Side-chain substitutions in a nanobody modelled against phosphoglycerate mutase

The nanobody covers a surface near the C-terminal end of the glycolytic enzyme phosphoglycerate mutase, made up of an alanine-rich helix, neighbouring loops and a short acidic stretch. All structures and binding outcomes described here come from computational prediction, and none has been measured.

Target sequence: MPKLVLVRHGQSEWNEKNLFTGWVDVRLSETGQKEAKRAGELLKEAGINVDVLHTSKLSRAIQTANIALDAADQLYVPVKRSWRLNERHYGALQGKDKAQTLEAYGQEKFQIWRRSFDVPPPKIDPKDEYSQVGDRRYADVDPAVVPLTESLALVIDRLLPYWQDEIAGDLLAGKVVLIAAHGNSLRALVKHLDNISDEDIAGLNIPTGIPLVYELDENLKPTKPSYYLDPEAAAAGAAAVAAQGQKK

Starting nanobody sequence: QVQLQESGGGSVQAGGSLKLSCAASGRTFSNYDIGWFRQAPGQDREFVATIYWFGVTVYADSVKGRFTISRDNAKNTGYLQMNSLKPEDTAVYYCAATHLLVPPIEEGYRYWGQGTQVTVSS

The two are predicted to dock like this:
């Protein structure tokens, strides 16, 4: 039976600083590296042998995957990287302090941009230092497709073709698939897998660094509810993530 | 759309037991977190217990060891077994649910029942 393992990257330097990150390429903090190592230890303890890694083009997800696979003695597994697994692009909010953004714009707009399904943040100026326009990392992507902002609906739209064309093929071939990606991109995938409504998905929290397992049938539908390899840590981590962005 | 209906409330003497039920309709509940909250007259709503979809339970300090939260996914129903009841447990009890993996506070829960009265006499 196909098995799918999802890991949200460990804490990044900008998570630690409480900044909107999106498509800005930041690295794992020291804490994030420890979380990634723990994820790999959990994979090893569970006896999960990964056949293929899918990850994004962003360093924090790539680092998390590499550290986890190294800790599980599986660094050799094939790797596929795609921009379609990148985090939600936060537009003009990229690089902004979350608490200052809440103070400047108020609770209503802040929550719309963070939790709304189909309302994107304001577009980033293409010439802004945190814009990806002209970034060589995306040279093989049509420039018209490189976003200046994204809603969660738009993340789903660019992610699902990669799921259908690349990830599904590996799963149907009987491979154990690891995906290391981001909070919003994994929410998009969880929405698809669990048939979660547009209204409900914006509030779903995915803790950093804790493997979430799906056991799938031949139609790639879950055969049972998903489960964390460390459920107590997942409960604790989600509480911490849910508190982020509160004004202090 | 998820709709929640509590049942099993009522009056009981101190030291007694009650079992509350929370029946969900509209959607399958197996990947939802289920929580119980309560509100006594003139007080804020307070957290009682939660059970995450992956089985971890969390309890308020005031009810640990006396209350047990559980779920039956086949029946789309959550339960709160309340033992060793005290007059201080008198309140309207609310069932709540969400897809959120949340801290045990009311702001994280999206769907709410209408509440059921529990009265514990001395």
């Amino acid at each position: 039976m196909p098995k799918l393992v999802l890991v949200r990257h460990g804490q990044s330097e900008w998570n630690e600083k409480n900044l909107f990150t999106g498509w800005v390429d930041v690295r794992l903090s020291e804490t994030g590296q420890k979380e990634a190592k723990r994820a790999g230890e959990l994979l090893k303890e569970a006896g999960i042998n990964v056949d293929v890694l899918h990850t994004s083009k962003l360093s924090r997800a790539i680092q998390t995957a590499n550290i986890a696979l190294d800790a599980a003695d599986q660094l050799y597994v094939p790797v596929k990287r795609s921009w379609r697994l990148n985090e939600r692009h936060y537009g003009a909010l990229q690089g902004k302090d979350k608490a200052q953004t809440l103070e400047a714009y108020g609770q209503e707009k802040f929550q719309i941009w963070r939790r709304s399904f189909d309302v994107p943040p304001p577009k980033i100026d293409p010439k802004d230092e945190y814009s990806q326009v002209g970034d060589r990392r995306y040279a093989d992507v049509d420039p018209a497709v490189v976003p200046l902002t994204e809603s969660l609906a738009l993340v789903i739209d660019r992610l699902l073709p990669y799921w259908q064309d690349e990830i599904a093929g590996d799963l149907l071939a009987g491979k154990v698939v690891l995906i290391a990606a981001h909070g919003n991109s994994l929410r998009a995938l969880v929405k698809h897998l669990d048939n979660i409504s547009d209204e409900d998905i914006a509030g779903l929290n995915i803790p950093t660094g804790i493997p979430l397992v799906y056991e799938l049938d031949e139609n790639l539908k879950p055969t049972k509810p998903s489960y964390y390899l460390d459920p107590e840590a997942a409960a604790a981590g989600a509480a911490a993530v849910a508190a982020q962005g509160q004004k202090k | 759309q998820v709709q929640l209906q509590e049942s099993g409330g009522g009056s009981v003497q101190a030291g007694g037991s009650l079992k509350l039920s929370c029946a969900a309709s509209g959607r399958t509940f197996s990947n939802y977190d289920i929580g119980w909250f309560r509100q006594a007259p003139g007080q804020d709503r307070e957290f009682v217990a939660t059970i995450y979809w992956f089985g971890v339970t969390v309890y308020a300090d005031s009810v640990k060891g006396r209350f047990t939260i559980s779920r039956d996914n086949a029946k789309n129903t959550g339960y709160l077994q309340m033992n060793s009841l005290k007059p201080e447990d008198t309140a309207v009890y609310y069932c709540a649910a969400t897809h959120l993996l949340v801290p045990p506070i009311e702001e994280g829960y999206r769907y709410w029942g209408q509440g059921t009265q529990v009265t514990v006499s001395s």

Residues are numbered sequentially along each chain, without an antibody numbering scheme. Substitutions are always in the binder. Each design is built on and compared with the working design, the best so far, which is initially the starting sequence.

The first design changes Phe54 to Tyr in CDR2, where the phenyl ring rests against target Tyr228, Pro231 and Ala235. Set against the working design, the variant is predicted to bind far more weakly. It has no reliably modelled position on the target and is dropped. The only addition is a hydroxyl, which may lack room or a hydrogen-bonding partner in this largely nonpolar spot.

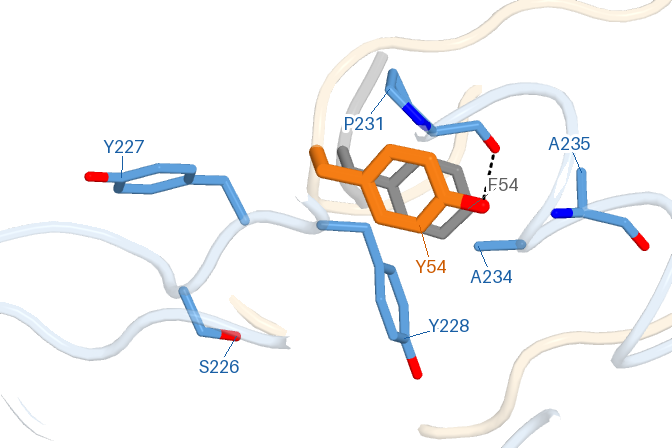
Phe54 to Tyr near target Tyr228, Pro231 and Ala235, with the old side chain in gray, the new one in orange and target residues in blue. Throughout, dashed lines are the polar contacts of just the one model drawn; the discussion ignores those that don't recur across predictions.

Leu100 to Ile alters a CDR3 residue lying against target Gly203 and Leu204. This binder should hold the target about as avidly as the working design, according to the model. Isoleucine keeps the Leu204 contact but not the one with Gly203, suggesting some latitude in the shape of this hydrophobic side chain. Leu100 stays.

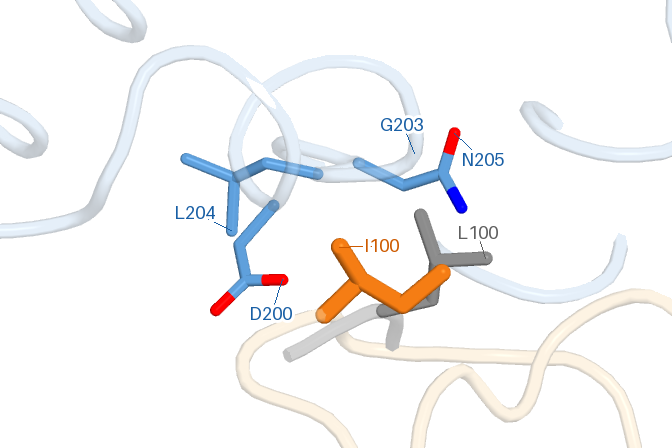
Leu100 to Ile beside target Gly203 and Leu204.

In CDR1, Ser30 to Asn replaces a residue that only grazes target Pro225. The model indicates that the interface is left about as strong as before. Asparagine sits more fully against Pro225, but this probably peripheral contact brings no evident gain, and Ser30 is retained.

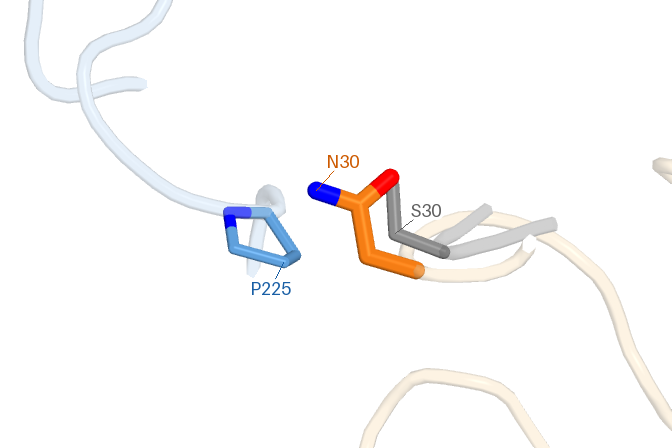
Ser30 to Asn beside target Pro225.

Leu101 to Phe changes a CDR3 side chain nestled among target Pro207, Tyr228, Ala234 and Ala238. According to the prediction, this makes the binder worse at holding the target. The complex cannot be modelled with confidence, and the substitution is discarded. A rigid, larger ring may not fit the space that leucine fills.

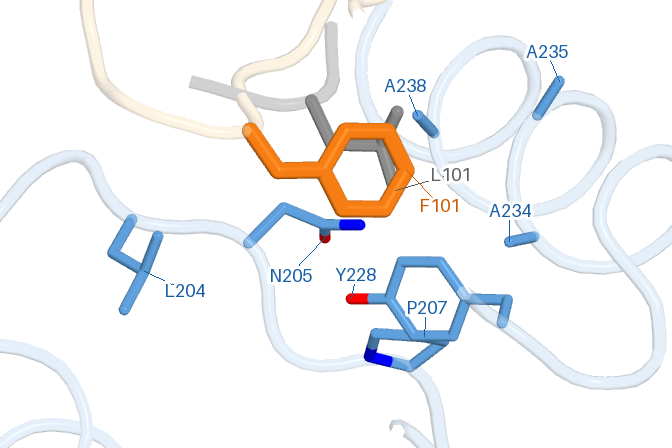
Leu101 to Phe among target Pro207, Tyr228, Ala234 and Ala238.

The next design combines Leu100 to Gln with Leu101 to Val, altering both the leucine on target Gly203 and Leu204 and its neighbour between Pro207 and the alanine-rich helix. In the model it looks like a far worse binder than the working design. No dependable binding geometry emerges, and both leucines stay. Glutamine brings polarity to a hydrophobic contact and valine shortens the reach, but their effects cannot be separated.

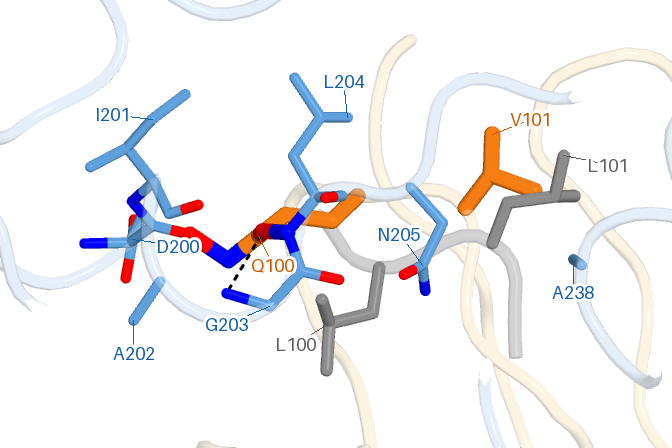
Leu100 to Gln and Leu101 to Val near target Gly203, Leu204, Asn205 and Ala238.

Trp53 to Arg is paired with Arg110 to Lys. Trp53, in CDR2, leans on target Tyr228 and hydrogen-bonds to the Ser226 backbone, while Arg110, in CDR3, forms salt bridges with target Glu199 and Asp200 and a hydrogen bond to the Glu199 backbone. This variant is predicted to bind less tightly than the working design. Its placement is uncertain, and neither substitution is kept. The cause could be loss of the aromatic ring, or of the guanidinium group, which bridges polar partners more readily than a lysine amine.

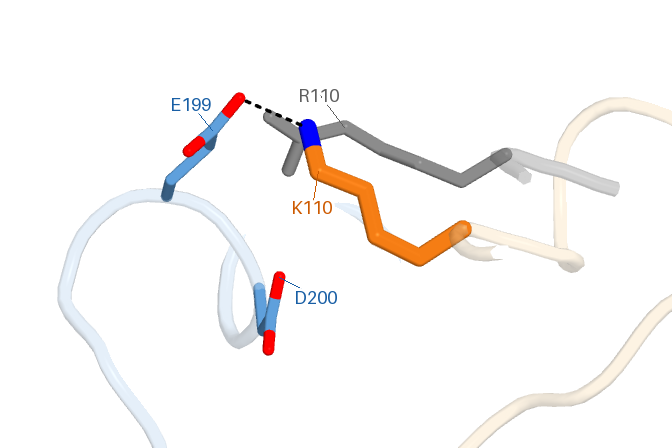
Arg110 to Lys beside target Glu199 and Asp200.

Val102 to Leu lengthens a CDR3 residue that just brushes target Asn205. The variant and the working design are predicted to bind about equally. Leucine makes only glancing contact with Gly203 and Asn205, so the extra carbon probably buries little surface. Val102 remains.

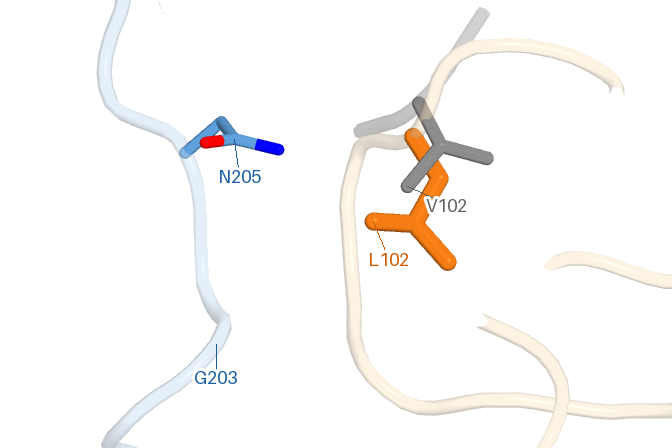
Val102 to Leu near target Gly203 and Asn205.

Ser30 to Gln comes together with Tyr52 to Lys. The serine skims target Pro225, and the CDR2 tyrosine lies on target Ala235. This binder is expected to hold the target far less avidly than the working design. The model finds no convincing arrangement, and the pair is rejected. A charged lysine against an alanine surface is the more plausible cause, although neither substitution is tested alone.

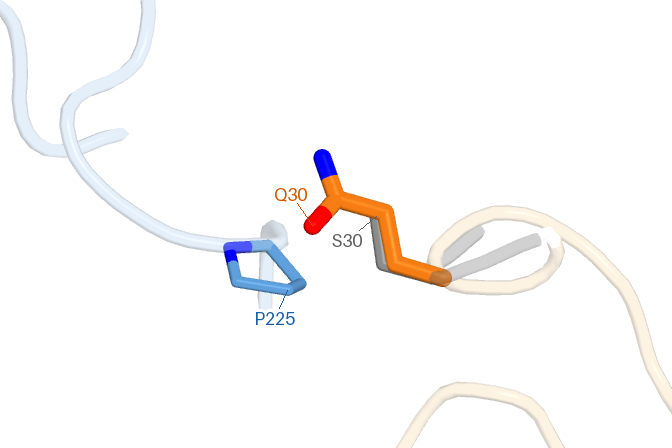
Ser30 to Gln near target Pro225, with the variant superimposed on the earlier design's pose.

Thr98 to Ala trims a CDR3 residue that has no consistent contact with the target. The model indicates that this strengthens the interface, and the variant becomes the working design. Alanine makes no consistent contact either, so contacts do not explain the gain. An indirect effect on the conformation of CDR3 is possible.

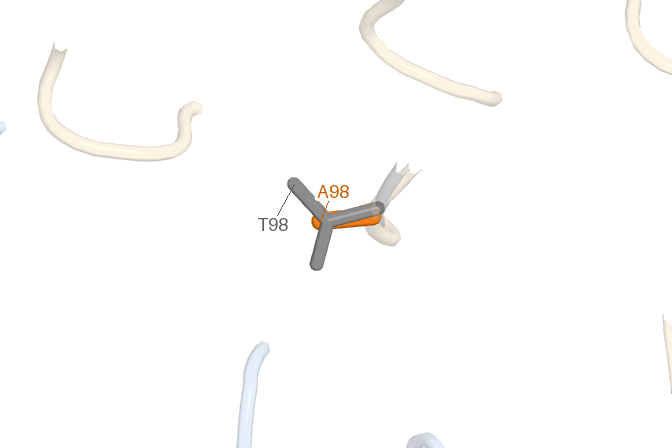
Thr98 to Ala, with no target residue close enough to be drawn.

Trp53 to Tyr is combined with Ile105 to Thr. The tryptophan hydrogen-bonds to target Ser226 and rests on Tyr228, whereas the CDR3 isoleucine has no stable target contact. According to the prediction, the pair makes the binder better at holding the target, and both are carried forward. Tyr53 still hydrogen-bonds to Ser226 but now lies against Pro225, and Thr105 meets target Ala242. Binder Tyr52 also reaches Ala238, and Leu100 reaches Asp194 and Ile196. Hydrogen bonds are lost from binder Arg27, His99 and Leu101 to target Asn195, Asp200 and Asn205, respectively. Improved packing may outweigh those losses, but neither substitution can be credited individually.

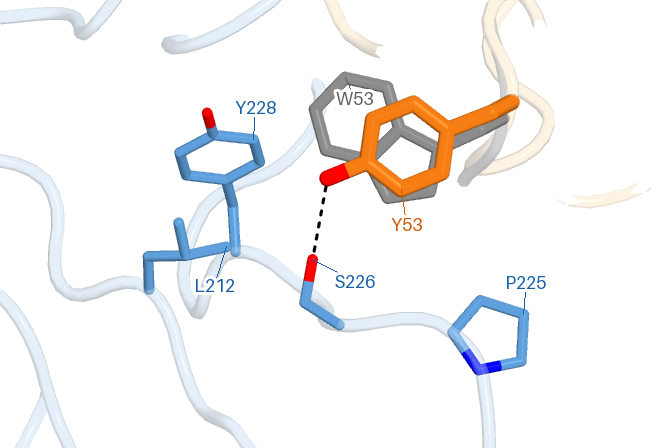
Trp53 to Tyr near target Leu212, Pro225, Ser226 and Tyr228.

Asn31 to Arg and Tyr52 to Ile follow. Asn31, in CDR1, lightly touches target Asp194 and Pro225, and Tyr52 covers Ala235 and Ala238. The modelled variant looks like a far worse binder than the working design. It cannot be placed reliably and is set aside. Isoleucine may be a poor stand-in for a flat ring despite being hydrophobic, or the long arginine may crowd the interface.

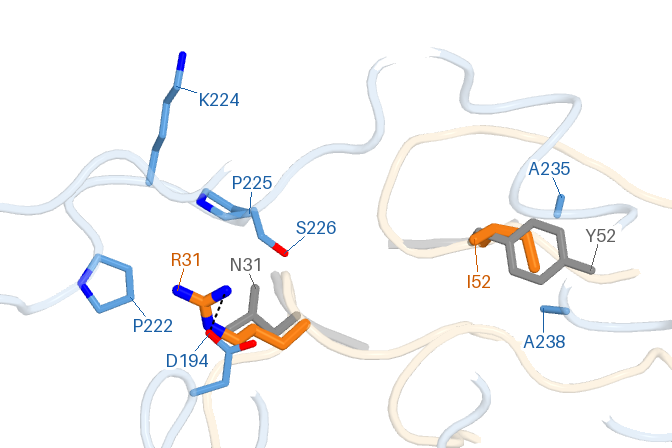
Asn31 to Arg and Tyr52 to Ile near target Asp194, Pro225, Ala235 and Ala238.

Tyr52 to Ser and Tyr53 to Asp replace the ring on target Ala235 and Ala238 and the ring that meets Pro225 and hydrogen-bonds to Ser226. This variant is predicted to bind far less tightly than the working design. No trustworthy complex results, and both tyrosines stay. Small polar side chains probably leave much of this nonpolar surface uncovered.

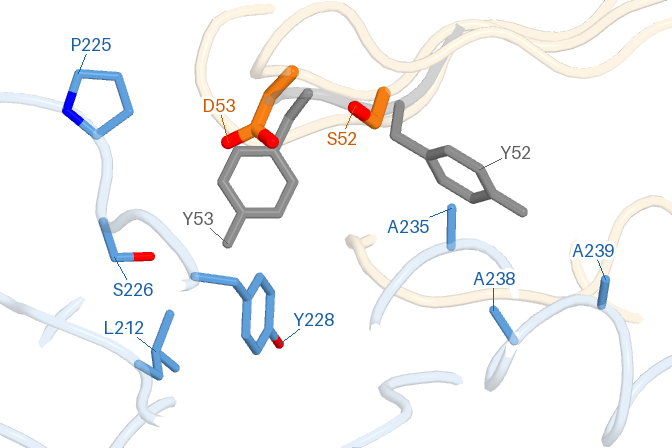
Tyr52 to Ser and Tyr53 to Asp near target Pro225, Ser226, Ala235 and Ala238, with the variant superimposed on the earlier design's pose.

Tyr52 to Phe removes only the hydroxyl from the ring on target Ala235 and Ala238. Compared with the working design, the variant is predicted to bind more tightly, and it takes over that role. Phe52 keeps both alanine contacts, while binder Phe54 gains contact with Ala235 and Val58 with Ala239. A wholly nonpolar ring may let CDR2 settle closer to the helix.

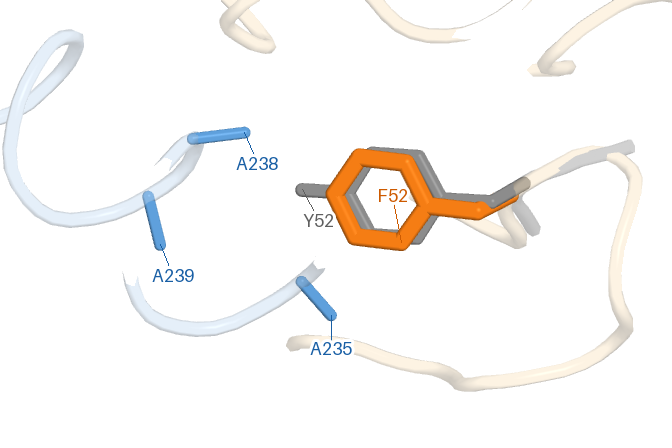
Tyr52 to Phe beside target Ala235, Ala238 and Ala239.

Tyr53 to Phe is paired with His99 to Glu. Tyr53 touches target Pro225 and hydrogen-bonds to Ser226, including its backbone, and His99, in CDR3, lies against target Ile196 and Asp200. The model suggests that this binder should hold the target far less avidly than the working design. Its position is unresolved, and the pair is not adopted. Phenylalanine has no hydroxyl to offer Ser226, and glutamate may be repelled by Asp200; either could be responsible.

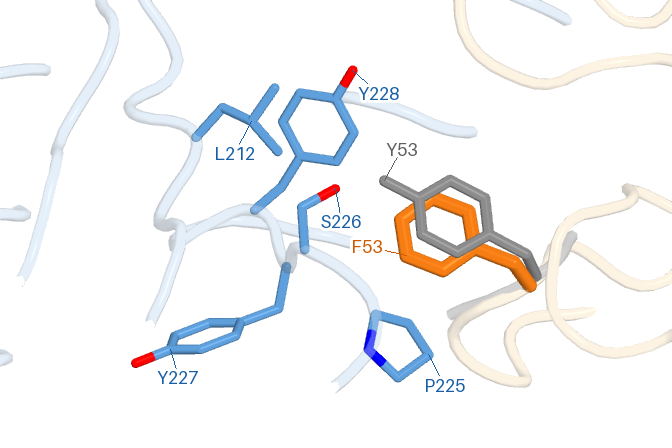
Tyr53 to Phe near target Pro225, Ser226 and Tyr228, with the variant superimposed on the earlier design's pose.

The best design overall carries Tyr52 to Phe, Trp53 to Tyr, Thr98 to Ala and Ile105 to Thr. It is predicted to bind far better than the starting nanobody, with a confidently modelled interface.

Final sequence: QVQLQESGGGSVQAGGSLKLSCAASGRTFSNYDIGWFRQAPGQDREFVATIFYFGVTVYADSVKGRFTISRDNAKNTGYLQMNSLKPEDTAVYYCAAAHLLVPPTEEGYRYWGQGTQVTVSS

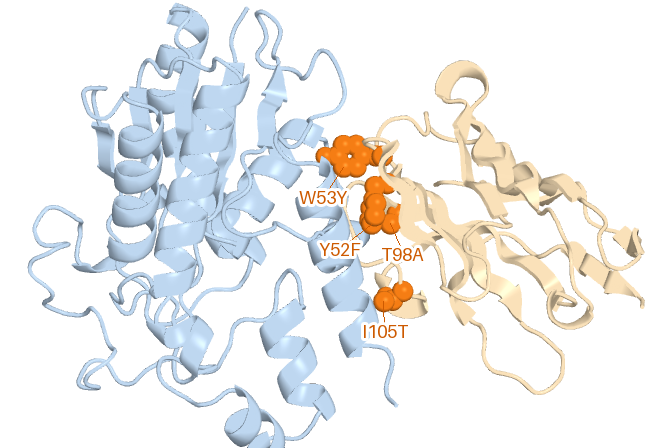
The final complex, with the target in pale blue, the binder in pale orange and side chains that differ from the start as orange spheres.

Against this target, the predictions favor nonpolar cover for the alanine-rich helix, with phenylalanine preferred to tyrosine at binder positions 52 and 54, supported by Val56, Val58, Pro103 and Pro104. Position 53 appears to suit an aromatic side chain that can hydrogen-bond to target Ser226. In CDR3, they favor leucine or isoleucine at 100, leucine at 101 and alanine at 98. Thr105 is retained, though its separate contribution is unknown. Binder Arg110 and Tyr111 provide a salt bridge and a hydrogen bond to target Asp200, with His99 alongside. Slightly larger side chains at 30 and 102 offer no predicted gain. The predictions argue against a hydroxyl on the ring at 54 or a phenyl ring at 101 and, less certainly because the evidence comes from paired substitutions, against nonaromatic residues at 52 or 53, a polar residue at 100 and a negative charge at 99.